The target is a catechol 2,3-dioxygenase-like lactoylglutathione lyase family enzyme from Actinomycetes.

Target sequence: MQVTGITANLSVPDIGAARDFYVDYLGLSVEAFNMGWVARYQSPDGQAVVQLVTRDATAPQDSVISIHVGDDIDEAYEEAKKRGFEIVHPLTTEAWGLRRFFVRAPDGNLINVTSHKDA

Starting nanobody, numbered sequentially rather than by an antibody scheme: EVQLQASGGGLVQAGGSLRLSCAASGRTDNLAAIAWFRQAPGKEREFVTAIFLMSGSTSYTDSVKGRFTISRDNAKNTVYLEMNSLKPEDTAVYYCATDYLNPYLNFRNPKDYDYWGQGTQVTVSS

Backbone model:
Amino acid sequence: MQVTGITANLSVPDIGAARDFYVDYLGLSVEAFNMGWVARYQSPDGQAVVQLVTRDATAPQDSVISIHVGDDIDEAYEEAKKRGFEIVHPLTTEAWGLRRFFVRAPDGNLINVTSHKDA
Amino acid sequence: EVQLQASGGGLVQAGGSLRLSCAASGRTDNLAAIAWFRQAPGKEREFVTAIFLMSGSTSYTDSVKGRFTISRDNAKNTVYLEMNSLKPEDTAVYYCATDYLNPYLNFRNPKDYDYWGQGTQVTVSS
Repeated sequence: MQVTGITANLSVPDIGAARDFYVDYLGLSVEAFNMGWVARYQSPDGQAVVQLVTRDATAPQDSVISIHVGDDIDEAYEEAKKRGFEIVHPLTTEAWGLRRFFVRAPDGNLINVTSHKDA
Repeated sequence: EVQLQASGGGLVQAGGSLRLSCAASGRTDNLAAIAWFRQAPGKEREFVTAIFLMSGSTSYTDSVKGRFTISRDNAKNTVYLEMNSLKPEDTAVYYCATDYLNPYLNFRNPKDYDYWGQGTQVTVSS
């Protein structure tokens, strides 16, 4: 598995209300998407990214980060099971086209492992 | 897979205008953004502008702000780049690029885009 990107998932009670801090104060003014329950904001230079989450739409718990793995998400999933890591959300193709699973790290942090390569 | 076709380049005098098109076909649902990059001879490919397809948010490199406008057609899978007040420094091959929604995309980094159109030449004469 090779991680090619990491995005923080920040729990907020209301995405619209959070914009004053994250967009206006922090300057993360580029809204890449907003699906109602998750929105991604980026700095104008594209280098800083956060996601604001009210509650994950399909997973039983919210993750603290989302990581991107290229074409090897199936291998990553099988390796996580082989190593005995807790799978909190099984490998699923979500309605918005993302393939993902949630794995709990040994320290208790919940990690959203994602890929977009599946058609 | 998504496929991109860039068109609309040409030769224009300084101060003139051109409109580039980037038409998307194939699997076009869940695209994150369409971006324009340009490459002048002997230089690296550089970011020009992008539009995020879900939000409509746009971003521009500083040297084109106020002169270039990126937009999309509601009825078509096509993005336009309207280039006004063209300068000789705008001479380059222009490429459009895209990638699918999630995972993370640094929209100014060409390495983060997997799908590219063929280039279209823009030449601005003095």

Every structure and every effect on binding described here is predicted by computation, not measured.

The first variant changes the nanobody's proline 103 to tryptophan. This CDR3 proline rests against the target's His68 and His116, and its backbone hydrogen-bonds to Arg40. The variant is a poorer predicted binder. The tryptophan keeps the backbone bond and reaches the target's Phe33, Trp37, Val38, Gln51, Trp96 and Leu98, but the binder's Asn30, Tyr104 and Asn106 all lose contacts. In this setting, fitting the large ring may cost more than it returns.

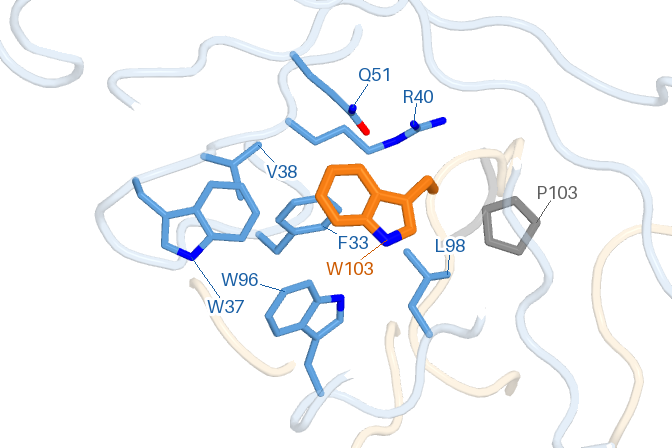
Proline 103 (gray, the old side chain) to tryptophan (orange, the new one), with target residues in blue, including Phe33, Trp37, Trp96 and Leu98. Here and below, any dashes link polar atoms that lie close in one sampled model; only those that persist from model to model count as bonds in the text.

Back on the starting design, asparagine 30 goes to methionine and serine 55 to asparagine. Asn30, in CDR1, touches the target's Trp96 and hydrogen-bonds to its backbone, while Ser55, in CDR2, does the same with Glu31. This is a much poorer predicted binder, with no reliable placement on the target. Both backbone bonds are put at risk, but the two effects cannot be separated.

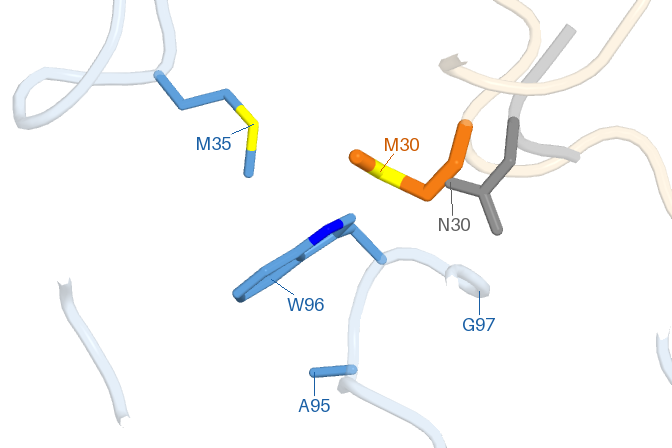
Asparagine 30 to methionine, near the target's Met35, Ala95, Trp96 and Gly97.

Next come two CDR3 mutations, leucine 101 to arginine and phenylalanine 107 to tryptophan. Leu101 lies against the target's Phe33 and Met35, and Phe107 against Val30, Gln42 and Gly46. Together they make a far poorer predicted binder whose position is uncertain. A charge beside greasy residues could be responsible, as could a ring too large for its site.

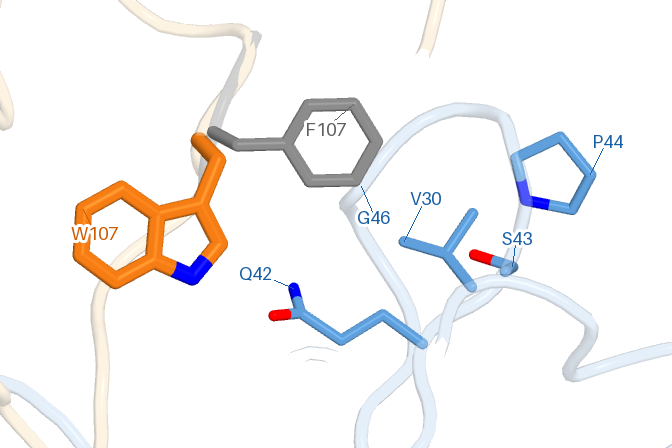
Phenylalanine 107 to tryptophan, overlaid on the earlier design's pose, with the target's Val30, Gln42 and Gly46.

Another CDR3 variant changes tyrosine 100 to phenylalanine, asparagine 102 to lysine, tyrosine 104 to phenylalanine and asparagine 106 to leucine. On the target, Tyr100 touches His116, Tyr104 touches Val49 and Asn106 touches Gly46, while Asn102 meets Phe33 and Leu98 and hydrogen-bonds to Arg40. The result is a much poorer predicted binder, and no dependable complex emerges. Lysine near the positive Arg40 is one suspect, though nothing isolates it.

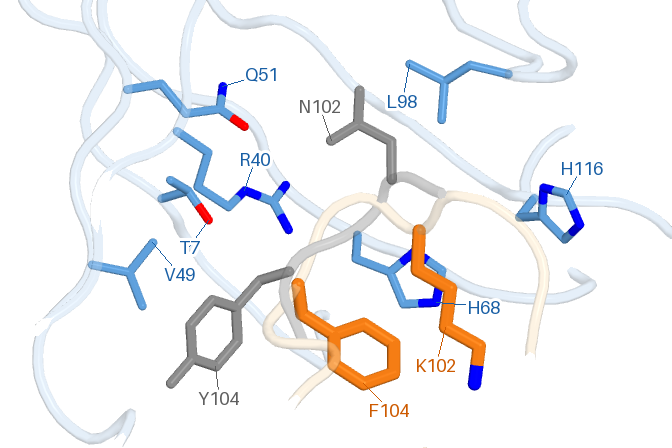
Tyrosine 104 to phenylalanine and asparagine 102 to lysine, with the target's Arg40, Val49, His68 and Leu98.

Methionine 54 to threonine alters a CDR2 residue that lies across the target's Phe33 and Met35. This single mutation gives a far poorer predicted binder. Threonine reaches only Phe33, which suggests that a short, branched side chain cannot cover this surface as a long, flexible one does.

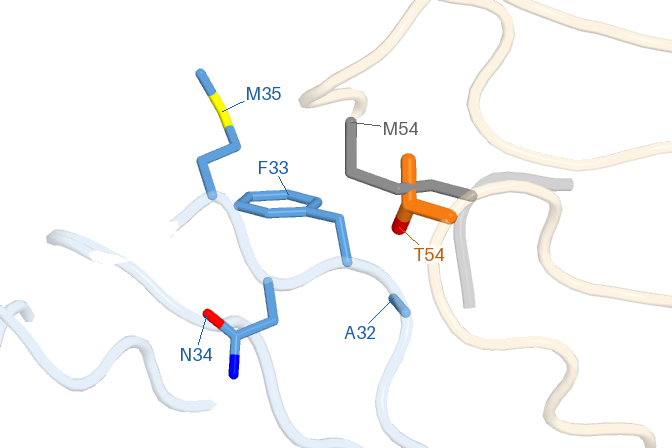
Methionine 54 to threonine, beside the target's Ala32, Phe33, Asn34 and Met35.

The next variant takes arginine 27 to tyrosine, asparagine 30 to phenylalanine, tyrosine 104 to glutamate and phenylalanine 107 to serine. The old residues contact, respectively, the target's Ala119, Trp96, Val49 and the patch of Val30, Gln42 and Gly46. It is a much poorer predicted binder. The nanobody shifts, neither new CDR1 ring finds a steady partner, and Ser107 only grazes the target's Gln42. Glu104 hydrogen-bonds to the target's His68 and Asn112, but apparently this cannot make up for the packing lost elsewhere.

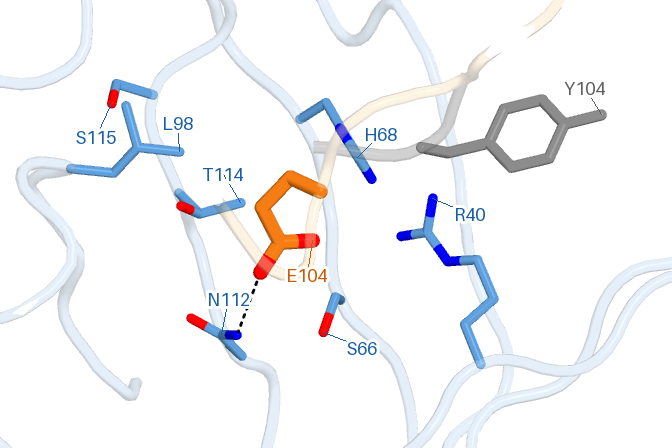
Tyrosine 104 to glutamate, among the target's His68, Leu98, Asn112 and Thr114.

Serine 55 to aspartate is then combined with serine 57 to glutamine, tyrosine 100 to serine and leucine 105 to phenylalanine. Both serines hydrogen-bond to the backbone of the target's Glu31, Tyr100 touches His116, and the backbone of Leu105 bonds to Gln42. The combination is a far poorer predicted binder and cannot be placed with confidence. Aspartate beside the acidic Glu31 is a plausible problem, as is the longer side chain at 57.

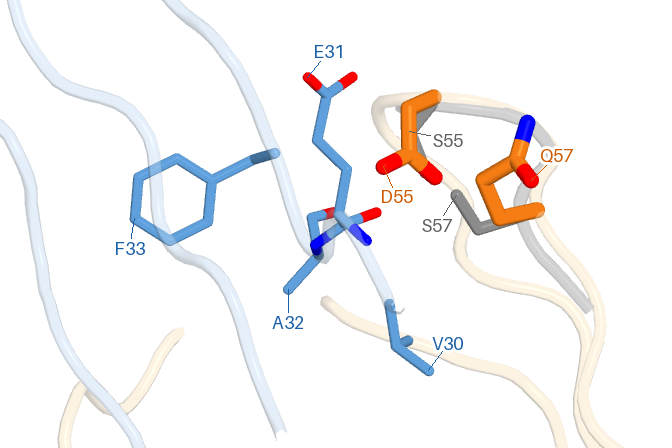
Serine 55 to aspartate and serine 57 to glutamine, overlaid on the earlier design's pose, along the target's Val30 to Phe33.

Still on the starting design, serine 55 goes to threonine and tyrosine 104 to tryptophan. Ser55 bonds to the backbone of the target's Glu31, and Tyr104 touches just Val49. This variant is a better predicted binder and becomes the best design so far. Thr55 keeps the bond and adds contact with the target's Phe33. Trp104 spreads over the target's strand residues Gly5, Ile6, Thr7, Ser66, Ile67 and His68, and hydrogen-bonds to Thr114. Both mutations add packing that probably outweighs a few losses elsewhere, though their shares are unknown.

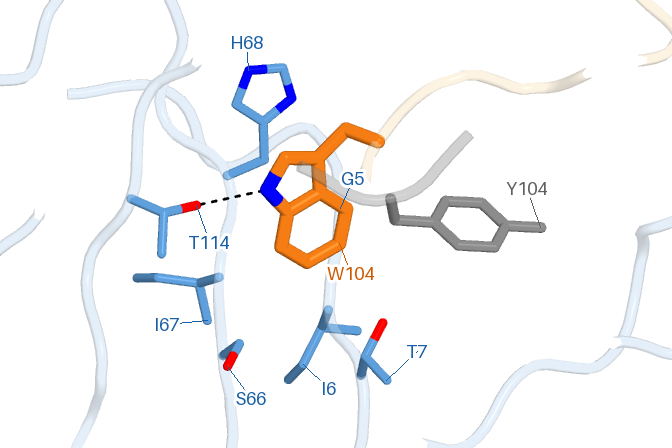
Tyrosine 104 to tryptophan, against the target's Gly5 to Thr7, Ser66 to His68, and Thr114.

With Thr55 and Trp104 carried forward, the next mutations are phenylalanine 52 to tyrosine, serine 59 to aspartate, phenylalanine 107 to tyrosine and arginine 108 to methionine. Phe52 contacts the target's Val30 and Ala32, and Phe107 contacts Val30, Gln42 and Gly46. Ser59 and Arg108 both hydrogen-bond to the backbone of the target's Pro44, with Arg108 also lying against Asp45. The outcome is a much poorer predicted binder with no trustworthy pose. Removing a positive charge and adding a negative one near Asp45 may hurt, as may crowding Val30 with hydroxyls.

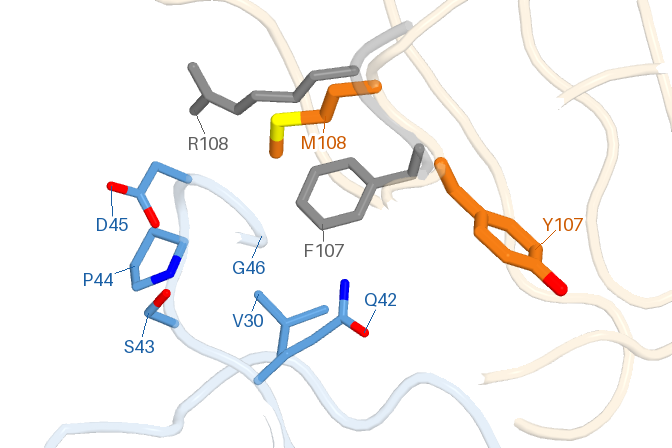
Phenylalanine 107 to tyrosine and arginine 108 to methionine, with the target's Val30 and Gln42 to Gly46.

Proline 103 to tryptophan now returns, in the design carrying Thr55 and Trp104. Here the proline touches the target's Phe33, Arg40 and Leu98, with its backbone bonded to Arg40. This time the variant is a better predicted binder, and Trp103 is kept. It retains the backbone bond and settles among the target's Phe33, Met35, Trp37, Val38, Gln51, Trp96 and Leu98, with no contacts lost at other positions. The earlier mutations, most plausibly the neighboring Trp104, seem to seat the loop so that the ring can use this hydrophobic pocket.

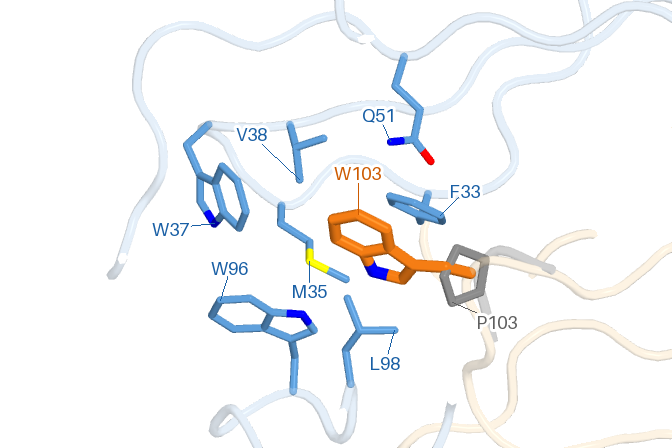
Proline 103 to tryptophan, surrounded by the target's Phe33, Met35, Trp37, Val38, Trp96 and Leu98.

On that background, serine 57 goes to asparagine and asparagine 102 to serine. Ser57 bonds to the backbone of the target's Ser29 and Glu31 and touches Val30 and Glu31, while Asn102 rests on His116. The pair yields a far poorer predicted binder. Asn57 keeps only the Glu31 bond, Ser102 contacts the target's Leu98 instead of His116, and Trp103 loses Met35. A looser fit along the target's strand may contribute, though either mutation could be at fault.

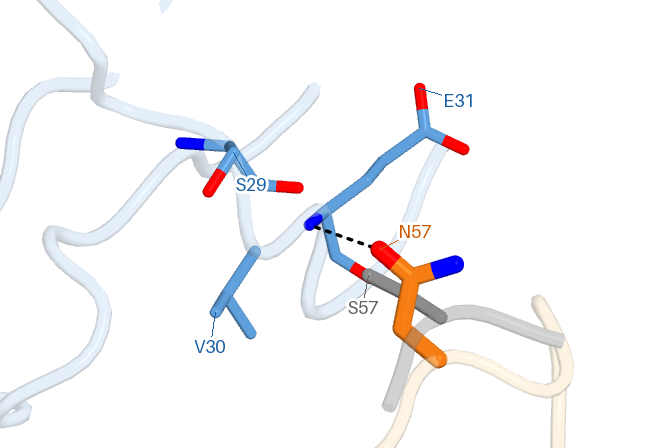
Serine 57 to asparagine, beside the target's Ser29, Val30 and Glu31.

Aspartate 99 to arginine and aspartate 114 to lysine replace two CDR3 residues that have no steady partner on the target at this stage. The variant is about as good a predicted binder as the best design so far and is not adopted. Arg99 forms a salt bridge with the target's Asp118, and Lys114 touches the same residue. Ion pairs near a chain end often compete with water, which could explain the lack of gain.

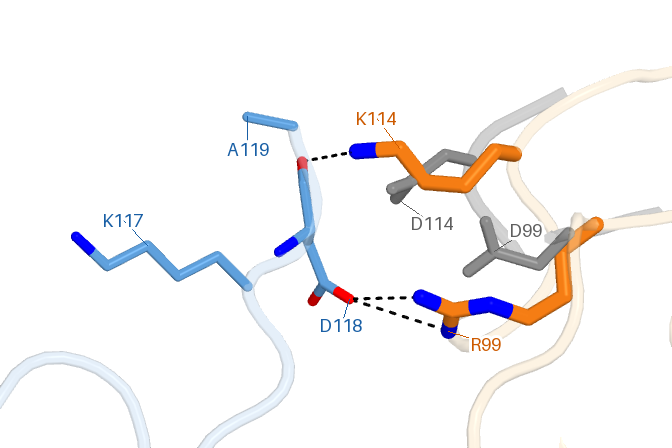
Aspartate 114 to lysine and aspartate 99 to arginine, near the target's Lys117, Asp118 and Ala119.

Next, tryptophan 103 goes to glutamate and arginine 108 to lysine. Trp103 occupies the target's hydrophobic pocket, and Arg108 bonds to the Pro44 backbone beside Asp45. This makes a poorer predicted binder. Glu103 keeps the backbone bond to the target's Arg40 and touches Phe33, Arg40 and Leu98, but leaves the rest of the pocket. Lys108 stays against Asp45 without the hydrogen bond. Both losses are likely contributors.

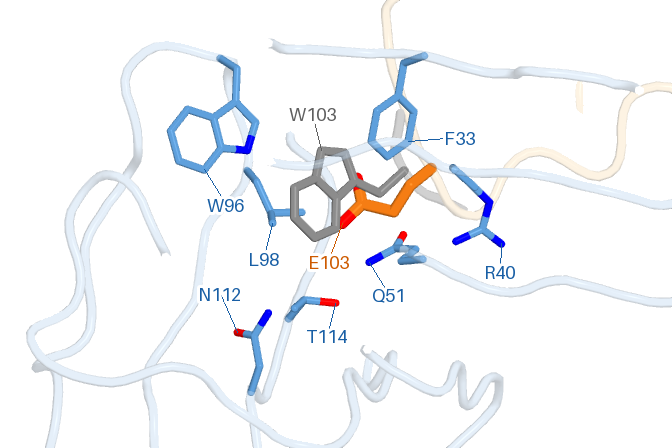
Tryptophan 103 to glutamate, with the target's Phe33, Arg40, Gln51, Trp96 and Leu98.

Another variant changes leucine 53 to tryptophan, threonine 55 to serine, aspartate 99 to tyrosine and tryptophan 104 to tyrosine. Leu53 and Asp99 make no steady contact, whereas Thr55 meets the target's Glu31 and Phe33 and Trp104 covers the strands around Ile6 and Ile67. It proves a much poorer predicted binder. Trp53 and Tyr99 find no partners, Ser55 loses the target's Phe33, and Tyr104 reaches only Gly5 and His68. Trp103 also loses the target's Met35 and Val38, consistent with its fit depending on the residues at 55 and 104.

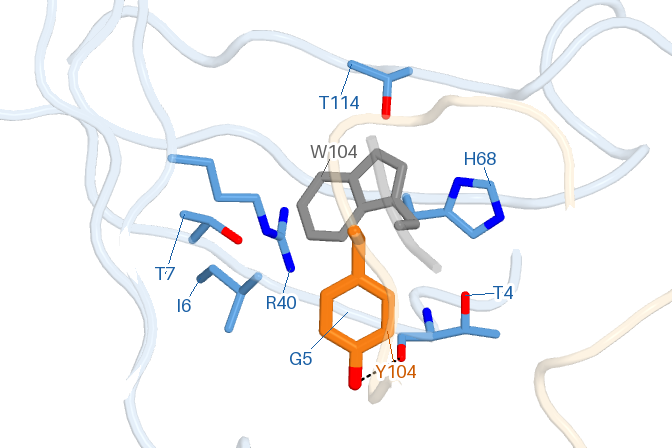
Tryptophan 104 to tyrosine, near the target's Gly5, Ile6, Thr7, His68 and Thr114.

Aspartate 99 to arginine and aspartate 114 to lysine come back, joined by leucine 101 to phenylalanine and leucine 105 to phenylalanine. Leu101 only brushes the target's Phe33, Met35 and Trp96, and the other three have no steady contacts. This is a better predicted binder, and all four mutations are kept. Phe101 packs against the target's Phe33, Met35 and His116, Arg99 pairs with Asp118, Lys114 skims Asp118, and Phe105 has no steady partner. The binder's Asn102 and Trp103 gain hydrogen bonds to the target's His116, and Trp103 adds one to Gln51 while losing touch with Trp37. Since the charge reversals alone made little difference, the phenylalanines probably matter, with Phe101 the likelier contributor.

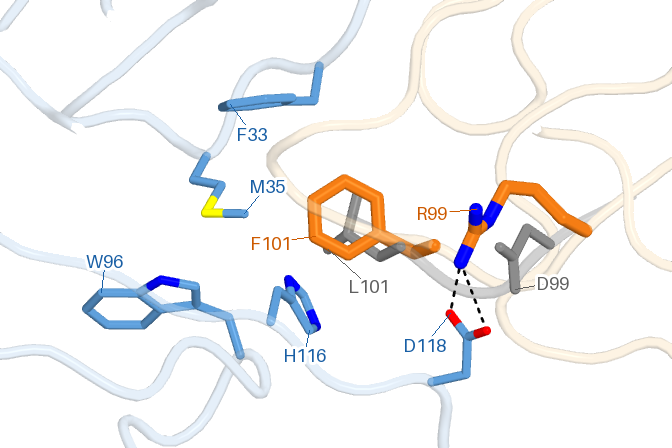
Leucine 101 to phenylalanine and aspartate 99 to arginine, with the target's Phe33, Met35, His116 and Asp118.

Serine 57 to arginine then replaces a residue that touches the target's Glu31 and bonds to its backbone. The variant is a poorer predicted binder than the best design so far. Arginine still touches Glu31, but it loses the hydrogen bond and comes close to the target's Arg19. The missing bond and the repulsion between like charges probably both count.

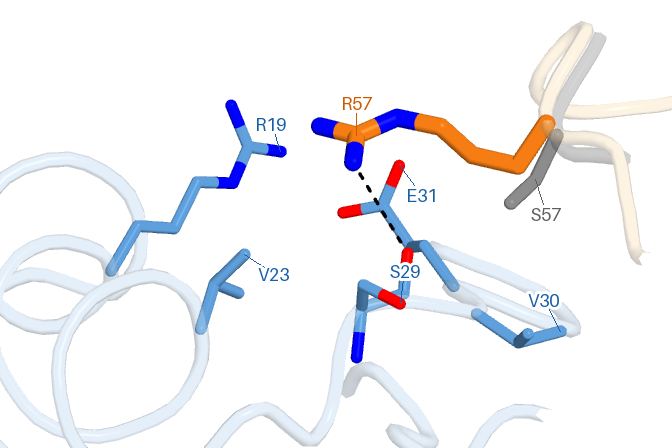
Serine 57 to arginine, near the target's Arg19, Ser29, Val30 and Glu31.

Serine 57 to leucine is paired with phenylalanine 101 to leucine. Ser57 holds the backbone of the target's Glu31, and Phe101 contacts Phe33, Met35 and His116. The result is a far poorer predicted binder with no well-defined pose. Earlier designs docked with Leu101, so suspicion falls more on Leu57, whose side chain cannot hydrogen-bond, although the two are not separated here.

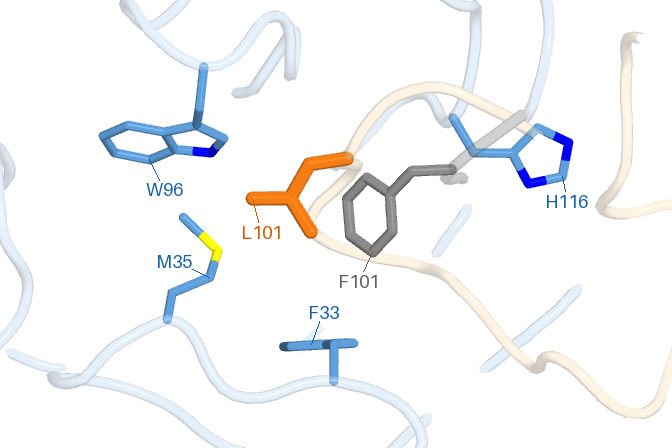
Phenylalanine 101 to leucine, with the target's Phe33, Met35, Trp96 and His116.

The best design overall carries Thr55, Arg99, Phe101, Trp103, Trp104, Phe105 and Lys114. It is a far better predicted binder than the starting nanobody, and its interface is modelled with confidence.

Final sequence: EVQLQASGGGLVQAGGSLRLSCAASGRTDNLAAIAWFRQAPGKEREFVTAIFLMTGSTSYTDSVKGRFTISRDNAKNTVYLEMNSLKPEDTAVYYCATRYFNWWFNFRNPKDYKYWGQGTQVTVSS

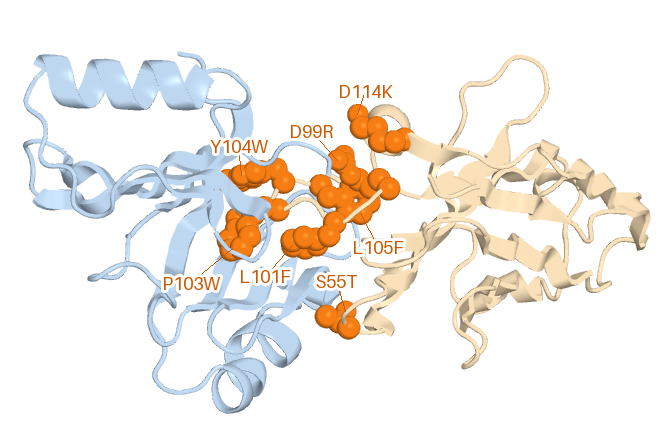
The final complex, with the target in pale blue, the binder in pale orange and the side chains that differ from the start as orange spheres.

For this target, the predictions favor an aromatic CDR3. Tryptophan at binder position 104 covers the target's strands and bonds to Thr114. Tryptophan at 103 fills the pocket around the target's Phe33, Trp96 and Leu98, but helps only in the background with Thr55 and Trp104. Phenylalanine at 101 extends the packing to the target's Met35 and His116, beside which Asn102 supplies hydrogen bonds.

In CDR2, they favor the long methionine at 54 and small hydroxyl side chains, threonine at 55 and serine at 57, that bond to the backbone of the target's Glu31. Phe52 and Phe107 against the target's Val30, and Ser59 and Arg108 at its Pro44 loop, also seem worth keeping, though they were only changed in combination. Arg99 can pair with the target's Asp118, but that salt bridge alone brings no clear predicted gain.

The changes to avoid are threonine at 54 and larger side chains at 57, including arginine, which approaches the target's Arg19. Variants that give up the established rings at 103, 104 or 107 are also poorer predicted binders, even when they offer new polar contacts.